# Helical minibinder variants against the regulator of nucleoside diphosphate kinase

This site asks a binder to cover nonpolar helix and loop surfaces while accommodating the arginines and aspartates scattered around them. It belongs to the regulator of nucleoside diphosphate kinase from Pseudomonadota.

Target sequence, possibly a single domain: MQTVDLPPISIPAGDFRRLTALVEAGERAPTPILDYLAQELSRAEVVADEECAPHIVRIGSLVSYRDGVNGRYRTVRVVWPLEADVTRDRISVLSPVGAALLGMSPGQSIAWPRPVGEPRVLTVLAVYGSDAPDPAA

Starting binder, a two-helix design of 65 residues: SERLRREVARLEREQAEALRALEEALKGLPEEERQALMAEFRAAFKHYTLAFIREELEEEAARQQ

The predicted pose of the binder on its target:
Amino acid sequence: MQTVDLPPISIPAGDFRRLTALVEAGERAPTPILDYLAQELSRAEVVADEECAPHIVRIGSLVSYRDGVNGRYRTVRVVWPLEADVTRDRISVLSPVGAALLGMSPGQSIAWPRPVGEPRVLTVLAVYGSDAPDPAA
Amino acid sequence: SERLRREVARLEREQAEALRALEEALKGLPEEERQALMAEFRAAFKHYTLAFIREELEEEAARQQ
């Protein structure tokens, strides 16, 4: 609910098609993440893959952010679920943090409700492209 | 913690129910496409739970500082 007050995200056409396919496939098994992504995709600004601004988080982006719950700085790569690897800080776009980061730009913050506990507030600090190496790799 | 154990068990139960519903909903697709989508959802649910556990353990560690 709180995320609908944010501007529409910009999303590359290829990512839009794949995410829409996942969301539509999961309509019979809704989860908070799929519901959130369905809502964001319904109002998204779809751009050509080569026209997506480099500072906007897309699938493949390496993102540095601050986690407001614990004050820690993290650097993660947002990836498709099958590419996720916790030991390389590759997080699924269908995870809470991955879904929240999608479409954000440096300086933006988002509050993400958790199943238990206080909402997780994330602030994006920097966005790097797919060419950047994974953290600790 | 016992609270973390309880919440993980609840989350995993919900995920198992969602996976069963997805299996049913996707029966109309070609087998290869259905299996690819199911693999994506299983991976997504697995990493959702791992992220949840990591965050809870980090919060517990922060409270003990």
């Amino acid at each position: 609910m709180q995320t609908v007050d944010l501007p529409p995200i910009s999303i590359p056409a290829g990512d839009f098609r794949r995410l829409t396919a996942l969301v539509e496939a999961g309509e019979r098994a809704p989860t908070p993440i799929l519901d959130y992504l369905a809502q964001e995709l319904s109002r998204a600004e779809v751009v050509a893959d080569e026209e997506c601004a480099p500072h906007i988080v897309r699938i493949g982006s390496l993102v540095s952010y601050r986690d407001g719950v614990n004050g820690r700085y993290r650097t993660v790569r947002v990836v498709w679920p099958l590419e996720a690897d916790v030991t390389r800080d590759r997080i699924s776009v269908l995870s809470p943090v991955g879904a929240a980061l999608l479409g954000m730009s440096p300086g933006q913050s988002i509050a993400w409700p958790r199943p238990v506990g206080e909402p997780r507030v994330l602030t994006v600090l920097a966005v790097y492209g797919s060419d950047a190496p994974d953290p600790a790799a | 913690s016992e609270r973390l154990r309880r919440e993980v068990a609840r989350l995993e139960r919900e995920q198992a129910e969602a996976l069963r519903a997805l299996e049913e909903a996707l029966k109309g697709l070609p087998e290869e496409e259905r299996q690819a989508l199911m693999a994506e959802f299983r991976a997504a649910f697995k990493h959702y739970t791992l992220a949840f556990i990591r965050e809870e353990l980090e919060e517990e560690a922060a409270r003990q500082q």

All structures were computer models, and the effects on binding were predicted from them rather than measured. Each variant was built on and compared with the best design so far, called the template.

## The first helix and the acidic side chains of the second

L22I changed a leucine in the binder's first helix that rested against target Gly26 and Ala29. The variant ranked better and became the template. Isoleucine met the same partners, while binder Leu37 lost its contact with target Ala25, so the contacts alone did not explain the gain.

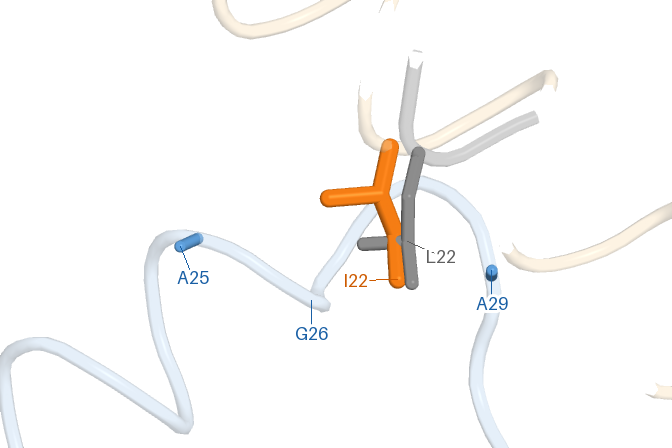
L22I beside target Ala25, Gly26 and Ala29, with the old side chain gray, the new one orange and target residues blue. In every panel, a dashed line is a polar contact in that particular model; the discussion ignores those that don't recur across predictions.

In the second helix, E40I replaced a glutamate that formed a salt bridge with target Arg18 and lay against target Leu22 and Leu82. The change was predicted to be harmless, but was not adopted. Isoleucine kept both leucine contacts and added target Pro81, suggesting that nonpolar packing could make up for the missing salt bridge.

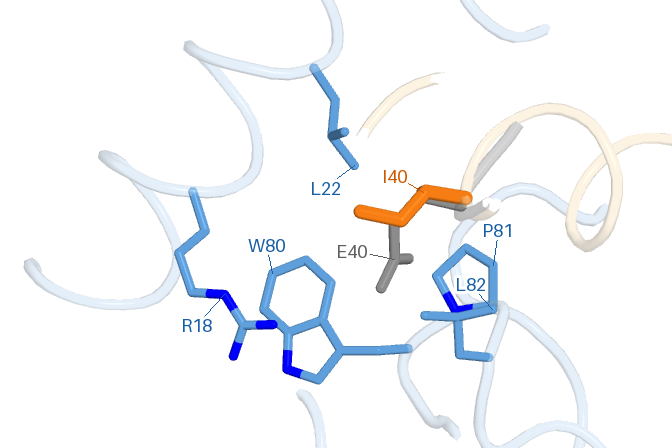
E40I among target Arg18, Leu22, Pro81 and Leu82.

E58D shortened a second-helix glutamate paired with target Arg72 and Arg74. It ranked about level, and the template stood. Aspartate only grazed target Asn70 and Arg74, so close ion pairing seemed dispensable here, at least while the negative charge remained.

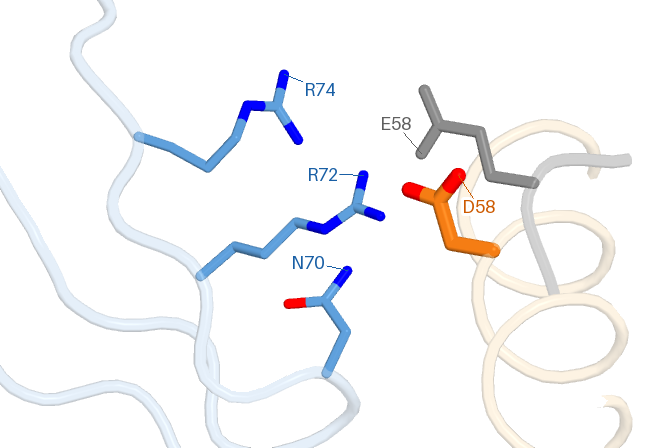
E58D near target Asn70, Arg72 and Arg74.

L37K+A43M altered two second-helix residues: Leu37, which skimmed target Leu22 and Ala25, and Ala43, which sat against target Pro81 and Leu82. The pair underperformed in silico. Lysine found no steady partner, methionine kept alanine's contacts, and the first helix lost contacts with target Ala25, Arg28 and Ala29. Either the new charge or the added bulk may have shifted the binder.

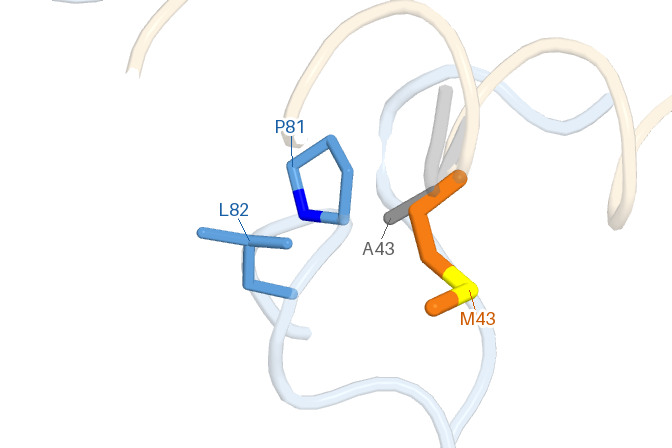
A43M against target Pro81 and Leu82.

E59D shortened a glutamate near the binder's C-terminus that bridged to target Arg114 and Arg120. This was a predicted gain and was carried forward. Aspartate kept both salt bridges, touched target Val69 and hydrogen-bonded to target Asn70. Binder Ala62 also reached that asparagine, and binder Leu37 regained target Ala25. The closer fit apparently outweighed the new proximity to negatively charged target Asp67.

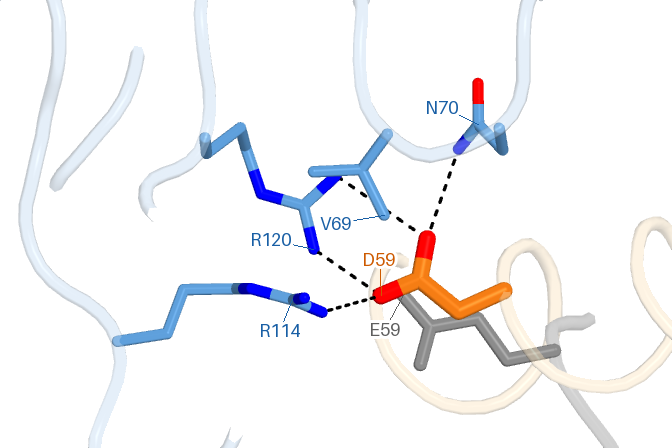
E59D with target Val69, Asn70, Arg114 and Arg120.

D59L swapped that aspartate, with its salt bridges and hydrogen bond, for a nonpolar residue of similar shape. The variant was expected to be a weaker binder. Leucine retained only target Val69, and binder Ala62 left target Asn70, implying that the polar interactions mattered.

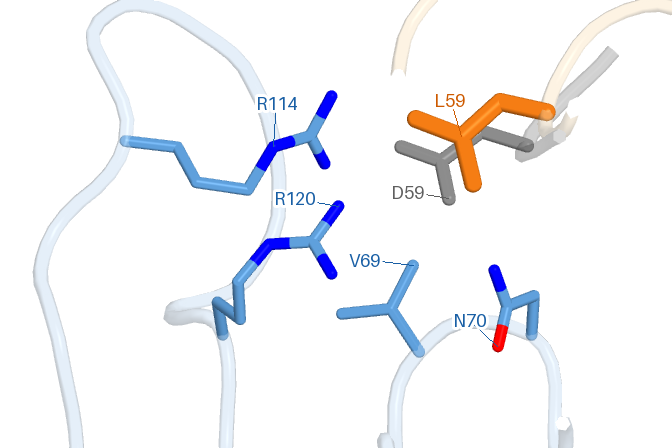
D59L with target Val69, Asn70, Arg114 and Arg120.

## Around target Ala25, Arg120 and Leu82

I22V+L37K trimmed the binder isoleucine lying on target Gly26 and Ala29 and replaced the leucine touching target Ala25. It ranked worse. Valine contacted target Ala25 instead, lysine merely brushed target Ala21, and binder Ala25 and Leu26 lost their contacts with target Arg28 and Ala25, respectively. Both variants containing L37K had lost first-helix contacts, which cast suspicion on the lysine without isolating it.

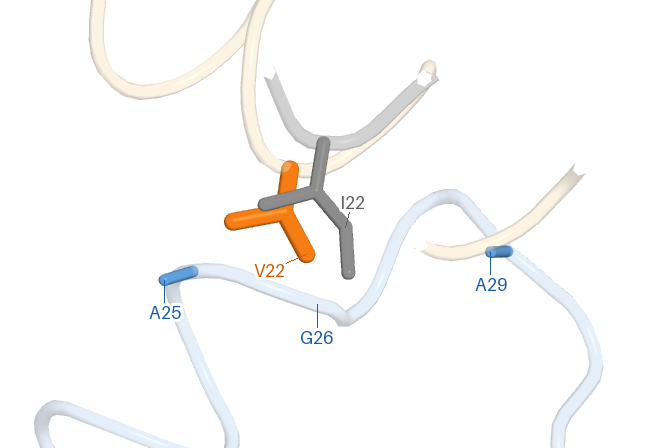
I22V beside target Ala25, Gly26 and Ala29.

E55W put a large aromatic ring where a second-helix glutamate had leaned on target Arg120 and paired with its charge. The ranking hardly moved, so glutamate stayed. Tryptophan reached target Pro96, Val97, Trp112, Arg120 and Leu122, with a backbone hydrogen bond to the arginine. Losing the salt bridge and contacts around target Ala25, Gly26 and Arg28 may have cancelled the benefit.

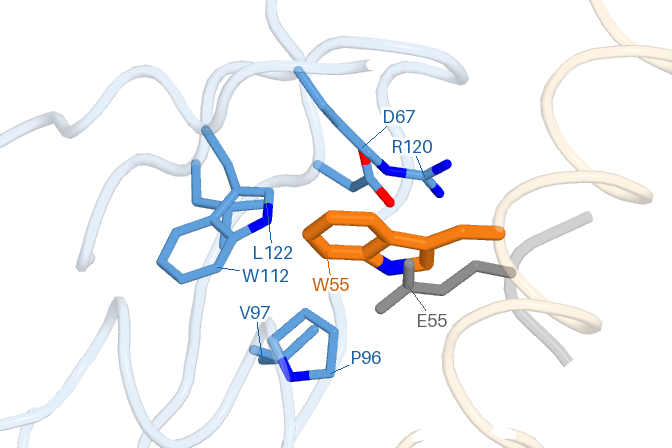
E55W among target Pro96, Val97, Trp112, Arg120 and Leu122.

A39G removed a binder methyl group that only just reached target Leu82. The change was predicted to be harmful. Glycine kept the same marginal contact, so the cause may instead have been its poor helix propensity.

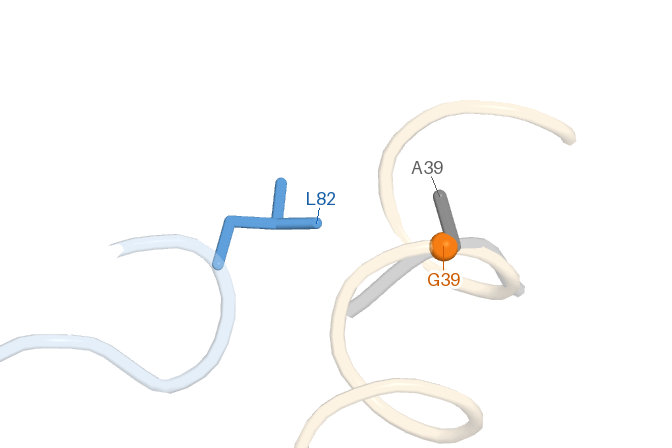
A39G next to target Leu82.

A21M lengthened a first-helix alanine at the fringe of target Arg28 and Ala29. Neither a gain nor a loss was predicted, and the template was kept. Methionine settled against target Ala29, but that contact may have been too small to repay the cost of ordering a flexible side chain.

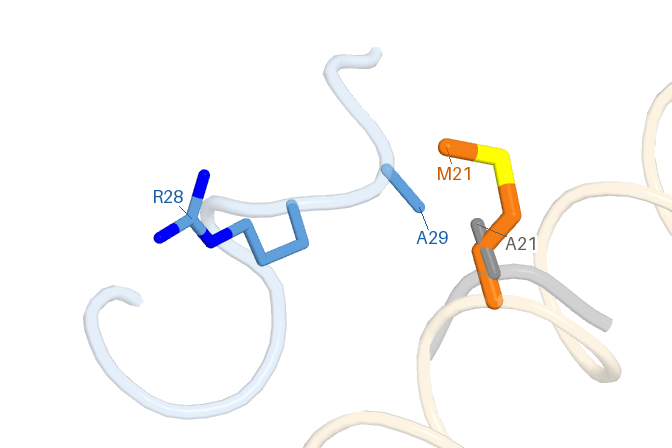
A21M beside target Arg28 and Ala29.

E40D shortened the binder glutamate spanning target Arg18, Leu22 and Leu82. It ranked far worse. Aspartate preserved the salt bridge and the contact with target Leu22 but no longer reached Leu82, and binder Phe45 lost target Thr31. Since isoleucine had been tolerated, this position appeared to need nonpolar reach more than charge.

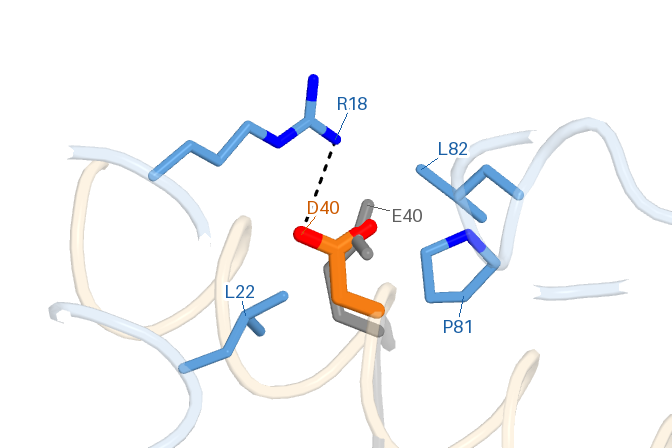
E40D among target Arg18, Leu22, Pro81 and Leu82.

## The central helix face and the flanking target loops

D59F placed an aromatic ring where the binder's aspartate engaged target Val69, Asn70, Arg114 and Arg120. The result was a predicted loss. Phenylalanine lay against the valine and Arg114 but offered no salt bridge or hydrogen bond. As with leucine, packing seemed a poor substitute for a carboxylate here.

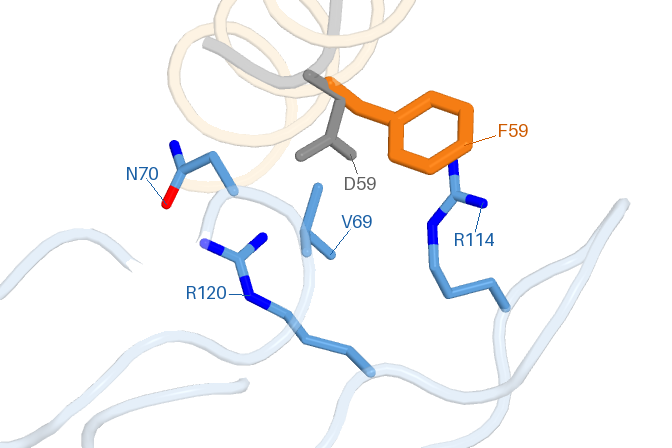
D59F with target Val69, Asn70, Arg114 and Arg120.

Y48P+A61E replaced a second-helix tyrosine that covered target Ile33 and Pro96, along with an alanine that had no steady partner. The variant underperformed by a wide margin in silico and could not be placed reliably on the target. Proline probably disrupted the helix as well as removing the aromatic contact, although the two changes were not tested separately.

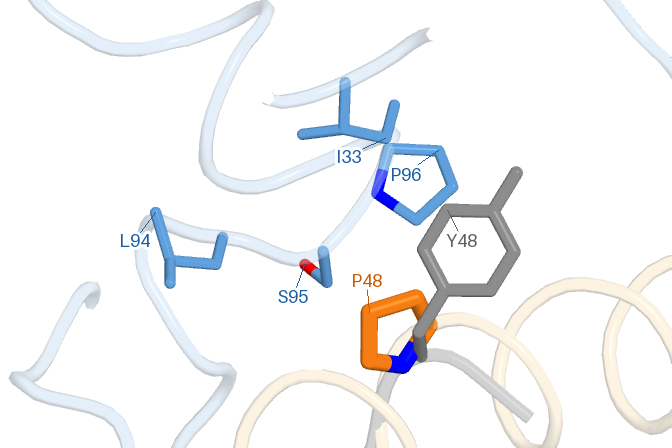
Y48P near target Ile33, Leu94, Ser95 and Pro96.

E7D+E40A shortened two binder glutamates: Glu7, which made no lasting target contact, and Glu40, which met target Arg18, Leu22 and Leu82. A much weaker binder was predicted. Binder Asp7 reached target Val116 and new contacts formed at target Pro115, but alanine lost the salt bridge and only skimmed the nonpolar patch. In light of E40D, truncating position 40 was the likelier cause, though unproven.

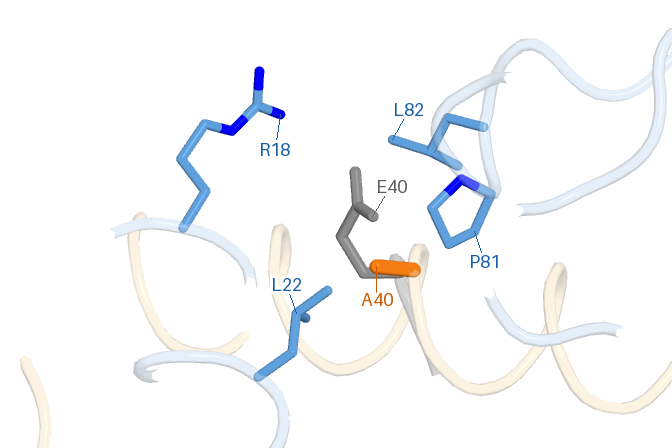
E40A among target Arg18, Leu22, Pro81 and Leu82.

A21I+A39L enlarged two binder alanines, the first loosely touching target Arg28 and Ala29 and the second grazing target Leu82. The pair outperformed the template in silico and replaced it. Isoleucine made fuller contact with both its neighbours, while leucine remained peripheral. Binder Ala25 lost target Arg28, and binder Arg54 gained a hydrogen bond to the backbone of target Val86. Isoleucine's contact with the arginine, which methionine had lacked, may have helped, but neither change could be credited alone.

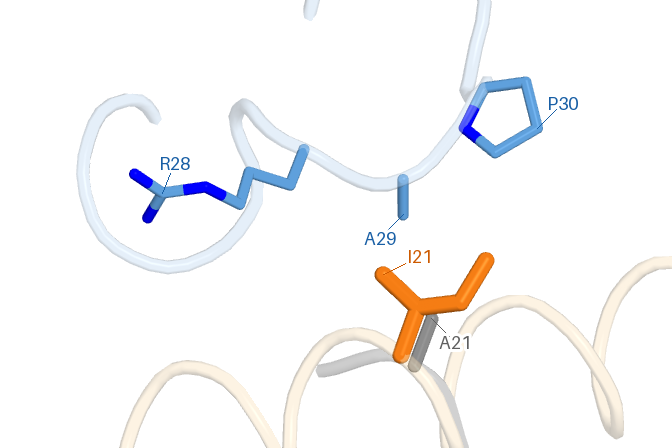
A21I beside target Arg28, Ala29 and Pro30.

E58H replaced the binder glutamate paired with target Arg74. It ranked worse and was dropped. Histidine made only glancing contact with target Asn70, while binder Glu55 took up the arginine and came close to target Asp67, a like charge. Given that aspartate had been tolerated, the lost negative charge was a plausible cause.

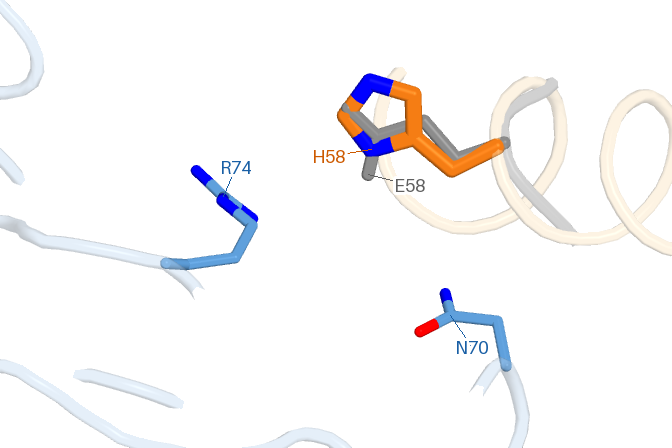
E58H near target Asn70 and Arg74.

## The whole interface

The best design carried A21I+L22I+A39L+E59D. It ranked far better than the start, and its interface was predicted with confidence.

Its sequence: SERLRREVARLEREQAEALRIIEEALKGLPEEERQALMLEFRAAFKHYTLAFIREELEDEAARQQ

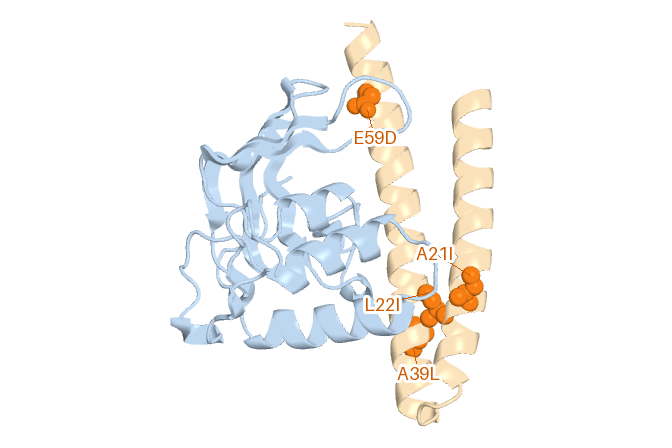
The whole complex, with the target pale blue, the binder pale orange and side chains that differ from the start as orange spheres.

The predictions favored isoleucines at binder positions 21 and 22, against target Gly26, Arg28 and Ala29, although Ile21 was tested only together with Leu39. Binder position 40 needed enough reach to meet the patch formed by target Leu22, Pro81 and Leu82, which either glutamate or isoleucine supplied. Binder Phe41, Ala43, Ala44, His47 and Tyr48 formed the central contact face in the model, though none was changed alone. Toward the binder's C-terminus, the predictions preferred acids facing the target's arginines: either acid at 58 and aspartate at 59. Extra aromatic contact at 55 brought no net gain.

The changes to avoid, by the same predictions, were glycine at binder position 39, aspartate at 40, histidine at 58, and leucine or phenylalanine at 59. Valine at 22, lysine at 37, alanine at 40, methionine at 43 and proline at 48 were also suspect, on the evidence of paired changes only.